# Designing a nanobody against an EfeO-type cupredoxin-like domain

The target is an EfeO-type cupredoxin-like domain-containing protein from Pseudomonadota, and the sequence used may be one domain of it. The site is a surface of strands and loops, and the binder is a 125-residue nanobody.

Target sequence: MLMLFLIATDVVAQTPEFEIEIREHLFYPSELRIPAGQKIKLIIRNLDATPEEFESYELNREKVIVGNSQGIVFIGPLKAGEYPFFGEFNPKTAQGKVIVE

Starting binder sequence: QVQLQESGGGLVQPGGSLRLSCAASGFTFSDYYMSWVRQAPGEGREWVSYISPDSSTIYYADSVKGRFTIARDNVKNTLYLLMDSLKSDDTAVYYCARLNVRDDSDTPRGLSIVWGQGTQVTVSS

Here is the predicted structure of the unmutated complex.
């Protein structure tokens, strides 16, 4: 009697990745477009020497990214709409929004 | 419950020195970046310094380099700021802050930075 062992392969679902840079206390891009209905991985690269914060009331997210490093923020799944974000320590310049469509 | 309690602030003359302490409780202190942030009257908050969990990465604002020293004691769960050659521009409330910089799956609001109550430093003749 031949027993066949099925090796379970883990299927790693690829979460869509989007990048935001922080430099000169600004977010680039300041308007980021992402698809609705999916979990999204945001990679935030801080090119400034000072820490910055990615903060959003509508996304319910808050992340400190220390200088010359990166941080990861997961968002969604989201309904279509606009979701503002800002940097708490440079709020006059560090502004942006996520546009979900 | 996470708590950060600063001490060591006060009134000093220009050229003087102070040592600030921040006693931490309610979390695994050795897992977190710790920082000092100051706020002068009528101004926004300024990052003064931060230190990685193992003290291998340290940042100082240009305004304090060579005068201030950040240190941590992971056995005593205490963060320090040694301030030398104090200037009137150093007058501020100094906050201890715990930074969550880990890459985890979800980071809701209110968990990224934990703030202490602050300690007043006044440099005046």
């Amino acid at each position: 009697m031949l027993m066949l062992f099925l090796i379970a392969t883990d299927v790693v679902a690829q979460t869509p990745e989007f990048e935001i840079e922080i430099r000169e206390h600004l977010f680039y891009p300041s308007e980021l477009r992402i698809p609705a209905g999916q979990k999204i991985k945001l990679i935030i690269r801080n090119l400034d020497a000072t820490p910055e914060e990615f903060e959003s009331y509508e996304l319910n997210r808050e992340k400190v990214i220390v200088g010359n490093s990166q941080g990861i923020v997961f968002i969604g799944p989201l309904k279509a709409g606009e979701y503002p974000f800002f940097g708490e320590f440079n709020p006059k310049t560090a502004q942006g929004k996520v546009i979900v469509e | 419950q996470v708590q950060l309690q600063e001490s060591g602030g006060g009134l000093v003359q220009p050229g003087g020195s102070l040592r600030l302490s921040c006693a931490a409780s309610g979390f695994t202190f050795s897992d977190y970046y710790m920082s000092w942030v100051r706020q002068a009257p009528g101004e926004g908050r300024e990052w003064v310094s931060y230190i990685s969990p193992d003290s291998s990465t340290i940042y100082y604002a240009d305004s304090v380099k060579g005068r201030f020293t950040i240190a941590r004691d992971n056995v005593k769960n205490t963060l320090y700021l040694l301030m030398d050659s104090l200037k009137s521009d150093d007058t501020a409330v100094y906050y201890c802050a715990r930074l969550n910089v880990r890459d985890d799956s979800d980071t809701p609001r209110g968990l990224s930075i934990v703030w202490g109550q602050g300690t007043q430093v006044t440099v005046s003749s």

Numbering is sequential along each chain, with no antibody scheme. The site spans the target's strand residues N60 to V64, parts of other strands, and loops bearing P51, V66 and F89.

Every structure and binding outcome here is predicted by computation rather than measured. Each mutant is made from the working design, the best so far, and its substitutions are kept only if it improves on that design.

## CDR2 and the central stretch of CDR3

Problem: What does S55G, in the binder's CDR2, do?

Solution: The calculation is indifferent. Neither residue holds a contact with the target, although a backbone hydrogen bond between binder R109 and target N60 disappears.

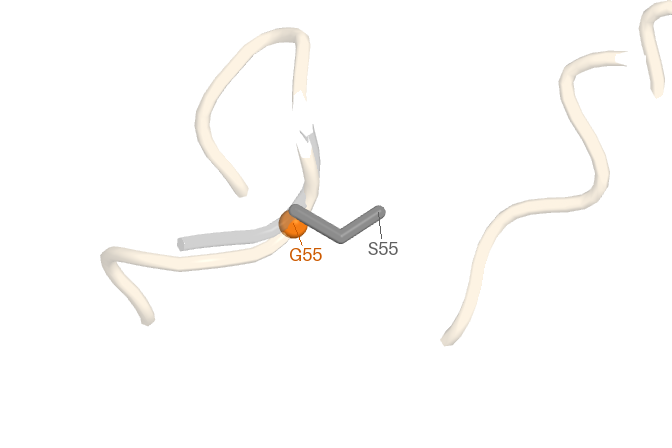
S55G, with no target residue near enough to draw; close-ups show old side chains in gray, new ones in orange and target residues in blue. In every panel, a dashed line is a polar contact in that particular model; some don't hold up in repeat predictions, and the text doesn't count them.

Problem: How does L99M/D103N, in CDR3, fare?

Solution: It comes out about level. Methionine lies against target V64 as leucine does. N103 gives up the aspartate's hydrogen bond to the backbone of target I72 and only grazes K63 and I72, with no evident net cost to the pair.

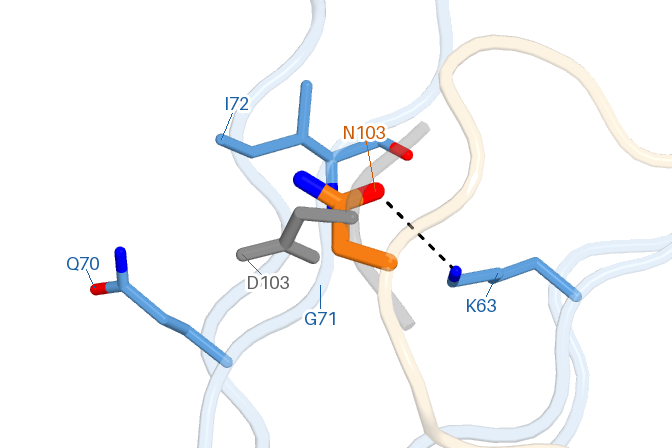
D103N beside target K63, G71 and I72.

Problem: What follows from L99Y?

Solution: It is strongly disfavored by the calculation. Leucine rests on target V64, whereas the tyrosine mutant cannot be placed reliably. A rigid ring may be too bulky here.

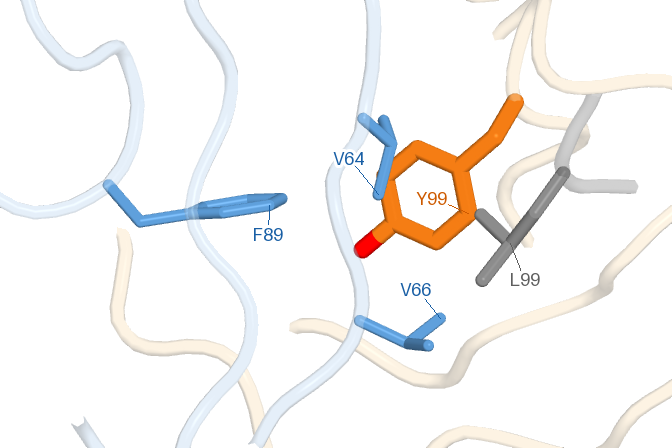
L99Y with target V64, V66 and F89.

Problem: How does T107S/S112A, which trims two CDR3 side chains, compare?

Solution: It is favored and becomes the working design. Where T107 only brushes the target, S107 forms a backbone-to-backbone hydrogen bond with target E62 and leans on K63. A112 keeps the serine's contact with target E62 but not K63. Smaller side chains may let the loop settle against the strand, though neither substitution can be credited alone.

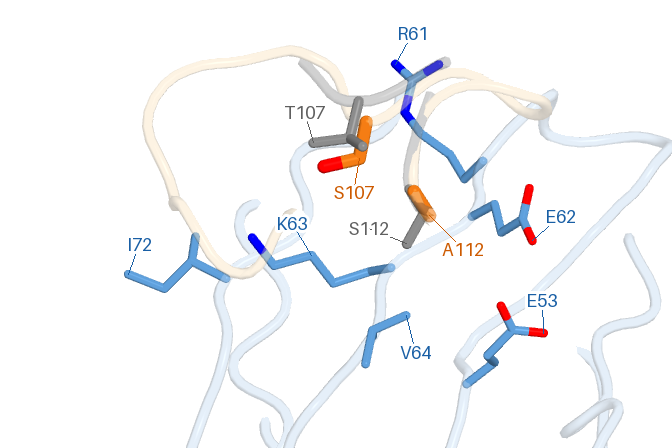
T107S/S112A along target R61, E62, K63 and V64.

Problem: What is the effect of D106P/G110A in CDR3?

Solution: The calculation strongly disfavors it. Binder D106 and G110 make backbone hydrogen bonds to target R61 and E62, respectively, and neither replacement keeps a stable contact. Both substitutions restrict the backbone, so the loop probably loses a shape it needs.

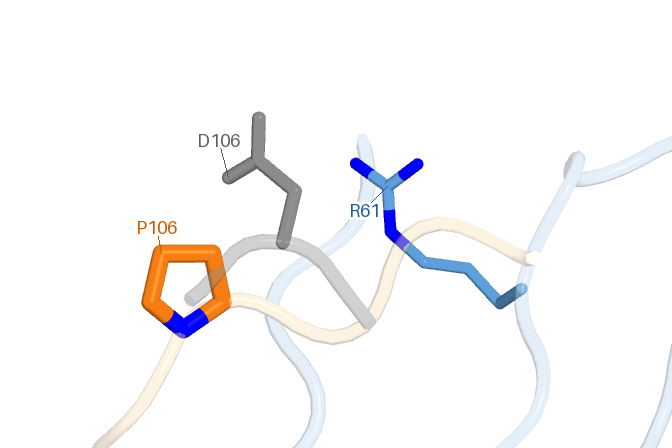
D106P near target R61.

Problem: What happens when D103G removes a CDR3 side chain?

Solution: The mutant is disfavored. In the working design, D103 forms a salt bridge with target K63, lies against G71 and I72, and hydrogen-bonds to the I72 backbone. Glycine offers only a backbone hydrogen bond to K63, apparently too little in exchange.

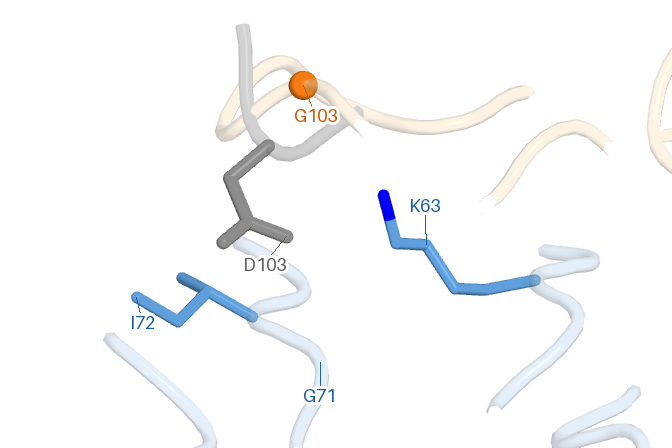
D103G with target K63, G71 and I72.

## CDR1 and both sides of CDR3

Problem: How does Y33I/A112L, spanning CDR1 and CDR3, fare?

Solution: It is heavily disfavored. Binder Y33 normally covers target V66 and A112 meets target E62, but the mutant has no dependable pose. Loss of the ring, crowding by leucine, or both could be responsible.

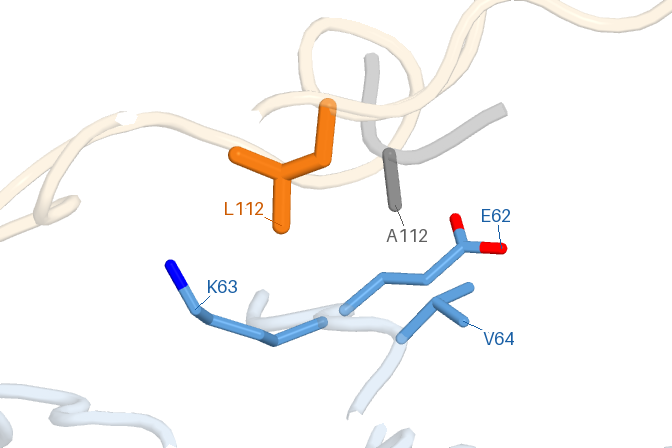
A112L beside target E62, K63 and V64.

Problem: What does S107E do in CDR3?

Solution: The calculation disfavors it. Serine's backbone hydrogen bond with target E62 and its contact with K63 give way to a faint touch on R61. Binder D106 also loses its bond to target R61, suggesting that the longer, charged side chain displaces this stretch of loop.

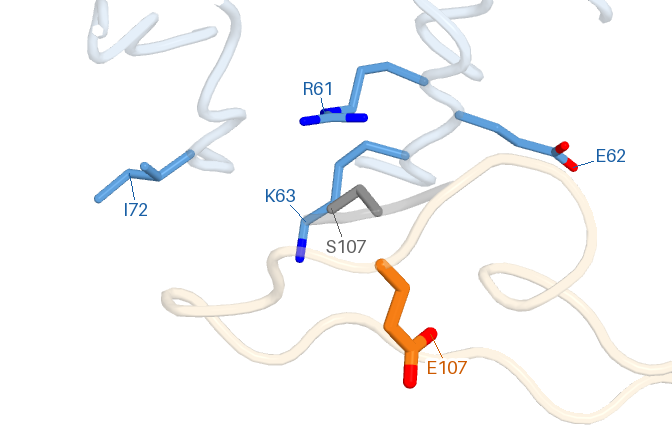
S107E near target R61, E62 and K63.

Problem: How does the calculation respond to R109Q in CDR3?

Solution: It strongly disfavors the mutant. Arginine forms a salt bridge with target E55, lies against Y57, N60, R61 and E62, and makes a backbone hydrogen bond to N60. With glutamine, no convincing complex emerges. Arginine's reach and charged tip probably anchor the loop.

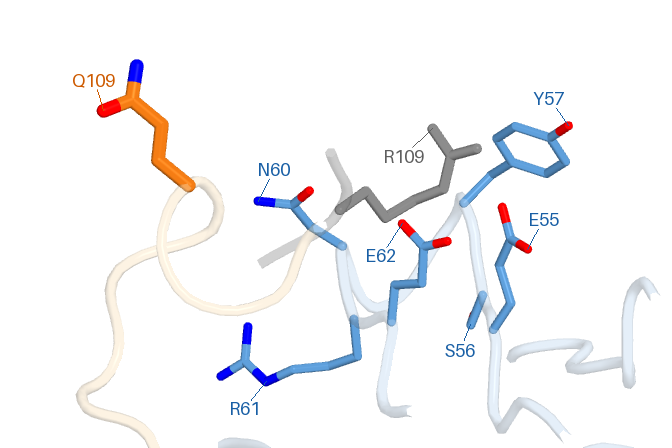
R109Q, laid onto the earlier design's pose, among target E55, Y57, N60, R61 and E62.

Problem: What comes of L99F, near the start of CDR3?

Solution: It is disfavored. Leucine now only skims target V64 and V66, while phenylalanine presses on V64 and F89. However, binder R45, V101 and D103 lose contacts with target F89, K63 and G71, respectively. As with tyrosine, a ring here seems to disturb the fit.

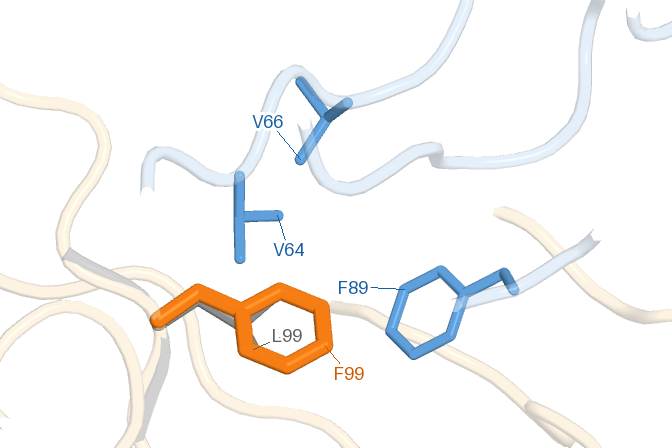
L99F with target V64, V66 and F89.

Problem: How does M34D/N100D, adding acids to CDR1 and CDR3, compare?

Solution: It is strongly favored by the calculation, and both substitutions are carried forward. Position 34 has no lasting target contact before or after, and position 100 goes from grazing target K63 and V64 to grazing only V64. Elsewhere, binder W47 gains contact with target T50, binder Y50 bonds to the backbone of target A49, and binder R109 loses its bond to target N60. The substituted residues' own contacts do not explain the gain, which may be indirect.

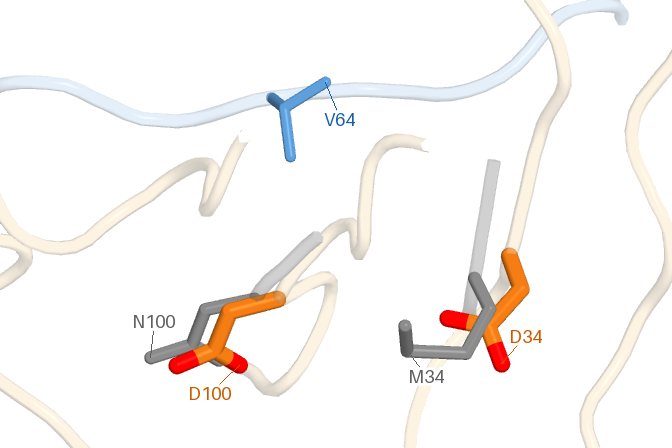
M34D/N100D with target V64.

Problem: What is the result of V101W/D106E in CDR3?

Solution: The pair is disfavored by a wide margin. W101 keeps valine's backbone hydrogen bond to target K63, but E106 loses the one to target R61 and merely brushes K39, R61 and F74. Binder D103 also loses its bond to target I72. Either larger side chain could be shifting the loop.

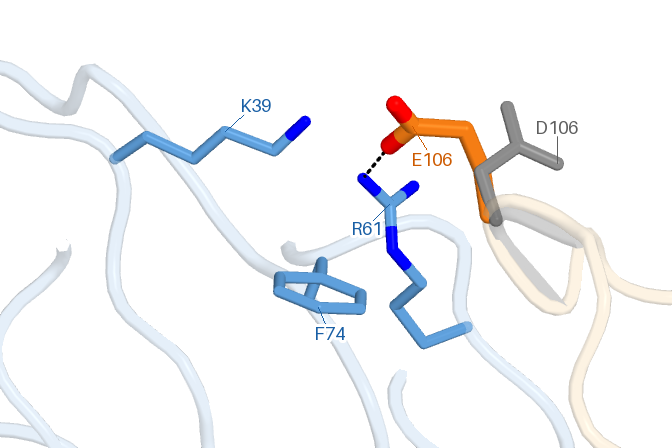
D106E near target K39, R61 and F74.

## The CDR2 tyrosines

Problem: How does Y50F/Y59H fare?

Solution: The calculation heavily disfavors it. Binder Y50 hydrogen-bonds to the backbones of target A49 and G67 and rests on P51 and V66. F50, lacking the hydroxyl, loses those bonds and sits on target P51 and F89. H59 keeps the tyrosine's contacts with target A49 and T50 and adds a bond to the A49 backbone, while binder W47 leaves target T50 and P51. The missing hydroxyl at 50 is a plausible cause, but it is not tested alone.

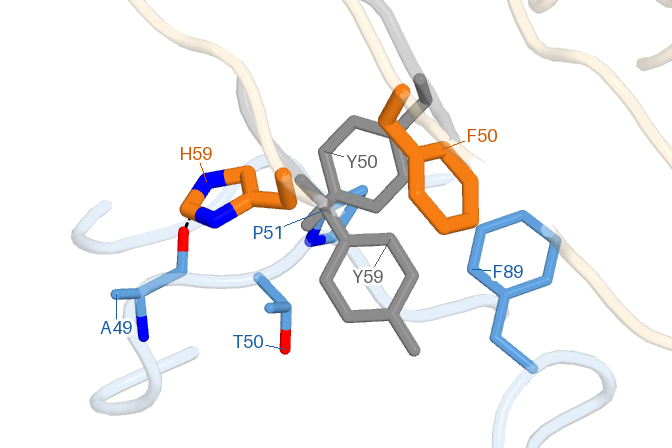
Y50F/Y59H, with the old binder laid onto the new pose, beside target A49, T50, P51 and F89.

## Along the CDR3 loop

Problem: What does I113K do at the end of CDR3?

Solution: It is favored and joins the working design. Isoleucine touches target V64 and F89. Lysine keeps the F89 contact, lies against E53, and forms salt bridges with target E53, E62 and E88. Its hydrocarbon stem appears to preserve packing while its amine complements the acidic cluster.

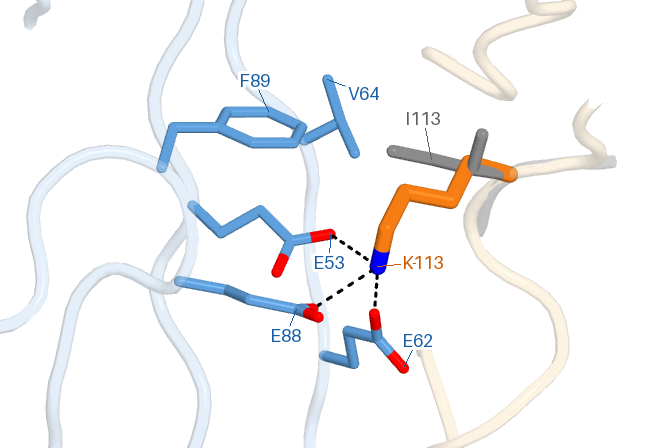
I113K among target E53, E62, V64, E88 and F89.

Problem: How does V101I, one carbon larger, compare?

Solution: The calculation disfavors it. Both residues make the same backbone hydrogen bond to target K63, so the contacts leave this result unexplained.

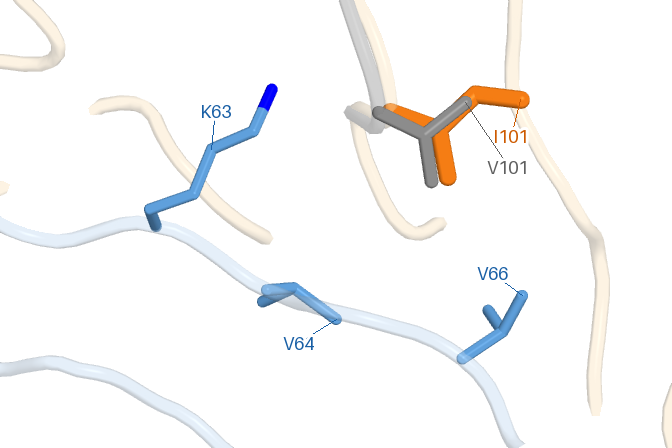
V101I beside target K63, V64 and V66.

Problem: What follows from D103K/P108T?

Solution: It is strongly disfavored. K103 loses the aspartate's salt bridge with target K63 and its hold on I72, while position 108 stays in only marginal contact. Backbone hydrogen bonds from binder V101, D106 and R109 also vanish. Repulsion between K103 and target K63 may contribute, as may the loss of proline's stiffness.

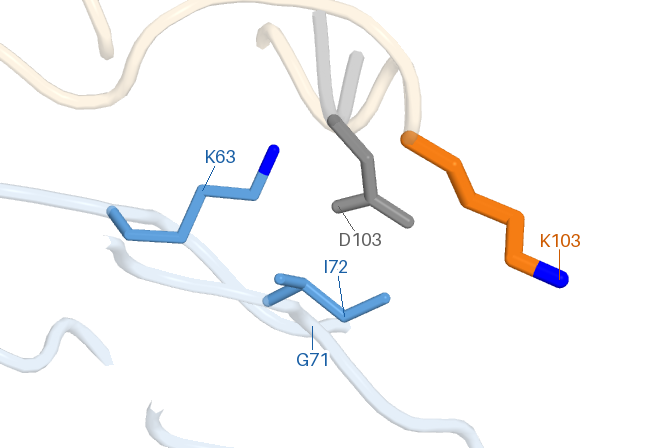
D103K with target K63, G71 and I72.

Problem: What happens when S107T/K113I restores two starting residues?

Solution: The mutant is disfavored. T107 loses serine's backbone bond with target E62, and I113 regains target V64 but forfeits the salt bridges. This agrees with the result for I113K alone, without showing how much position 107 contributes.

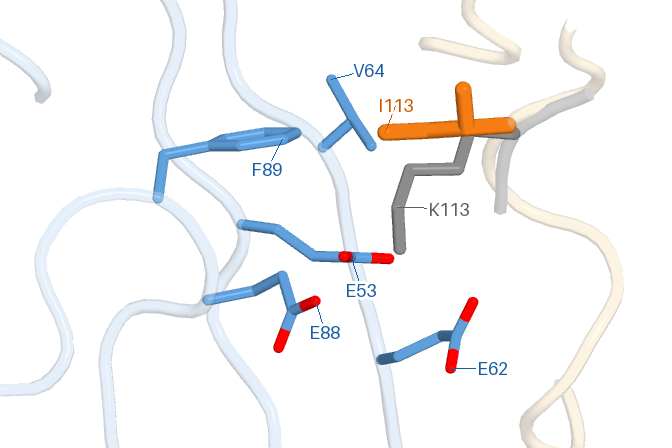
K113I among target E53, E62, V64, E88 and F89.

Problem: How does R109K/A112F fare?

Solution: It is strongly disfavored by the calculation. In the working design, R109 forms its salt bridge with target E55 and lies along Y57 and N60 to E62, while A112 rests on target E62. The mutant cannot be positioned on the target with any confidence. Lysine keeps the charge but lacks arginine's broad, flat tip, and phenylalanine may crowd a spot that suits alanine, so either or both could be responsible.

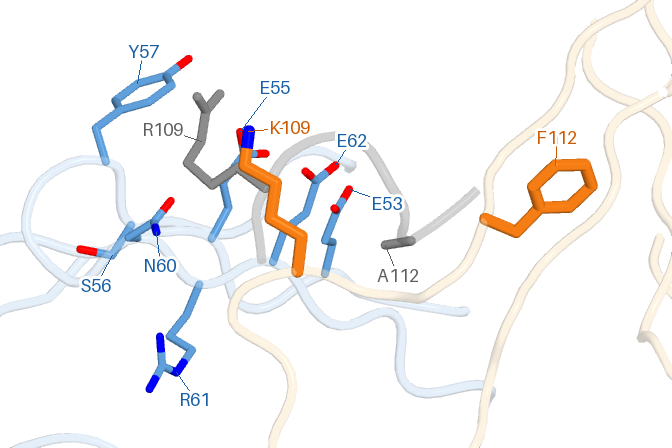
R109K/A112F among target E53, E55, Y57, N60, R61 and E62.

## The whole interface

The best design overall carries M34D/N100D/T107S/S112A/I113K. The calculation strongly favors it over the start and predicts its interface with confidence.

Final sequence: QVQLQESGGGLVQPGGSLRLSCAASGFTFSDYYDSWVRQAPGEGREWVSYISPDSSTIYYADSVKGRFTIARDNVKNTLYLLMDSLKSDDTAVYYCARLDVRDDSDSPRGLAKVWGQGTQVTVSS

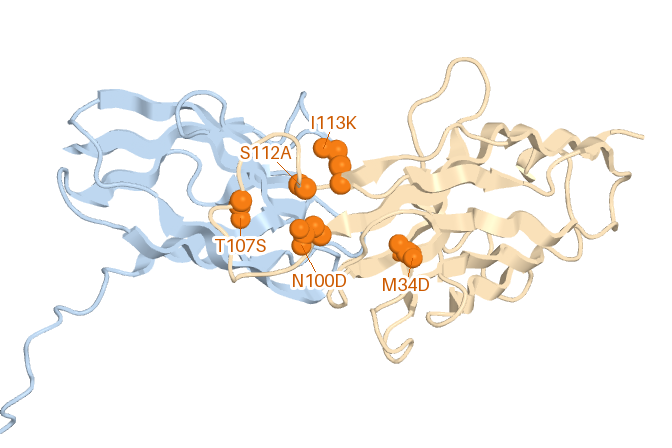
The final complex, with the target in pale blue, the binder in pale orange and side chains that differ from the start as orange spheres.

The predictions favor a CDR3 whose backbone hydrogen-bonds along target N60 to K63, supported by complementary charges: binder R109 at target E55, binder K113 at target E53, E62 and E88, and binder D103 at target K63. Asparagine at 103 is tolerated in an early double mutant. Small residues at binder positions 107 and 112 are favored as a pair, as are aspartates at 34 and 100. The binder's aromatic Y33, W47, Y50 and Y59 cover the target's loops, and an aliphatic residue at 99 suits target V64.

In the binder, the predictions argue against rings at 99, isoleucine at 101, glycine at 103, glutamate at 107 and glutamine at 109. With less certainty about the individual cause, they also discourage lysine at 103 or 109, bulk at 112, replacing D106 or G110, and exchanging the tyrosines at 50 and 59.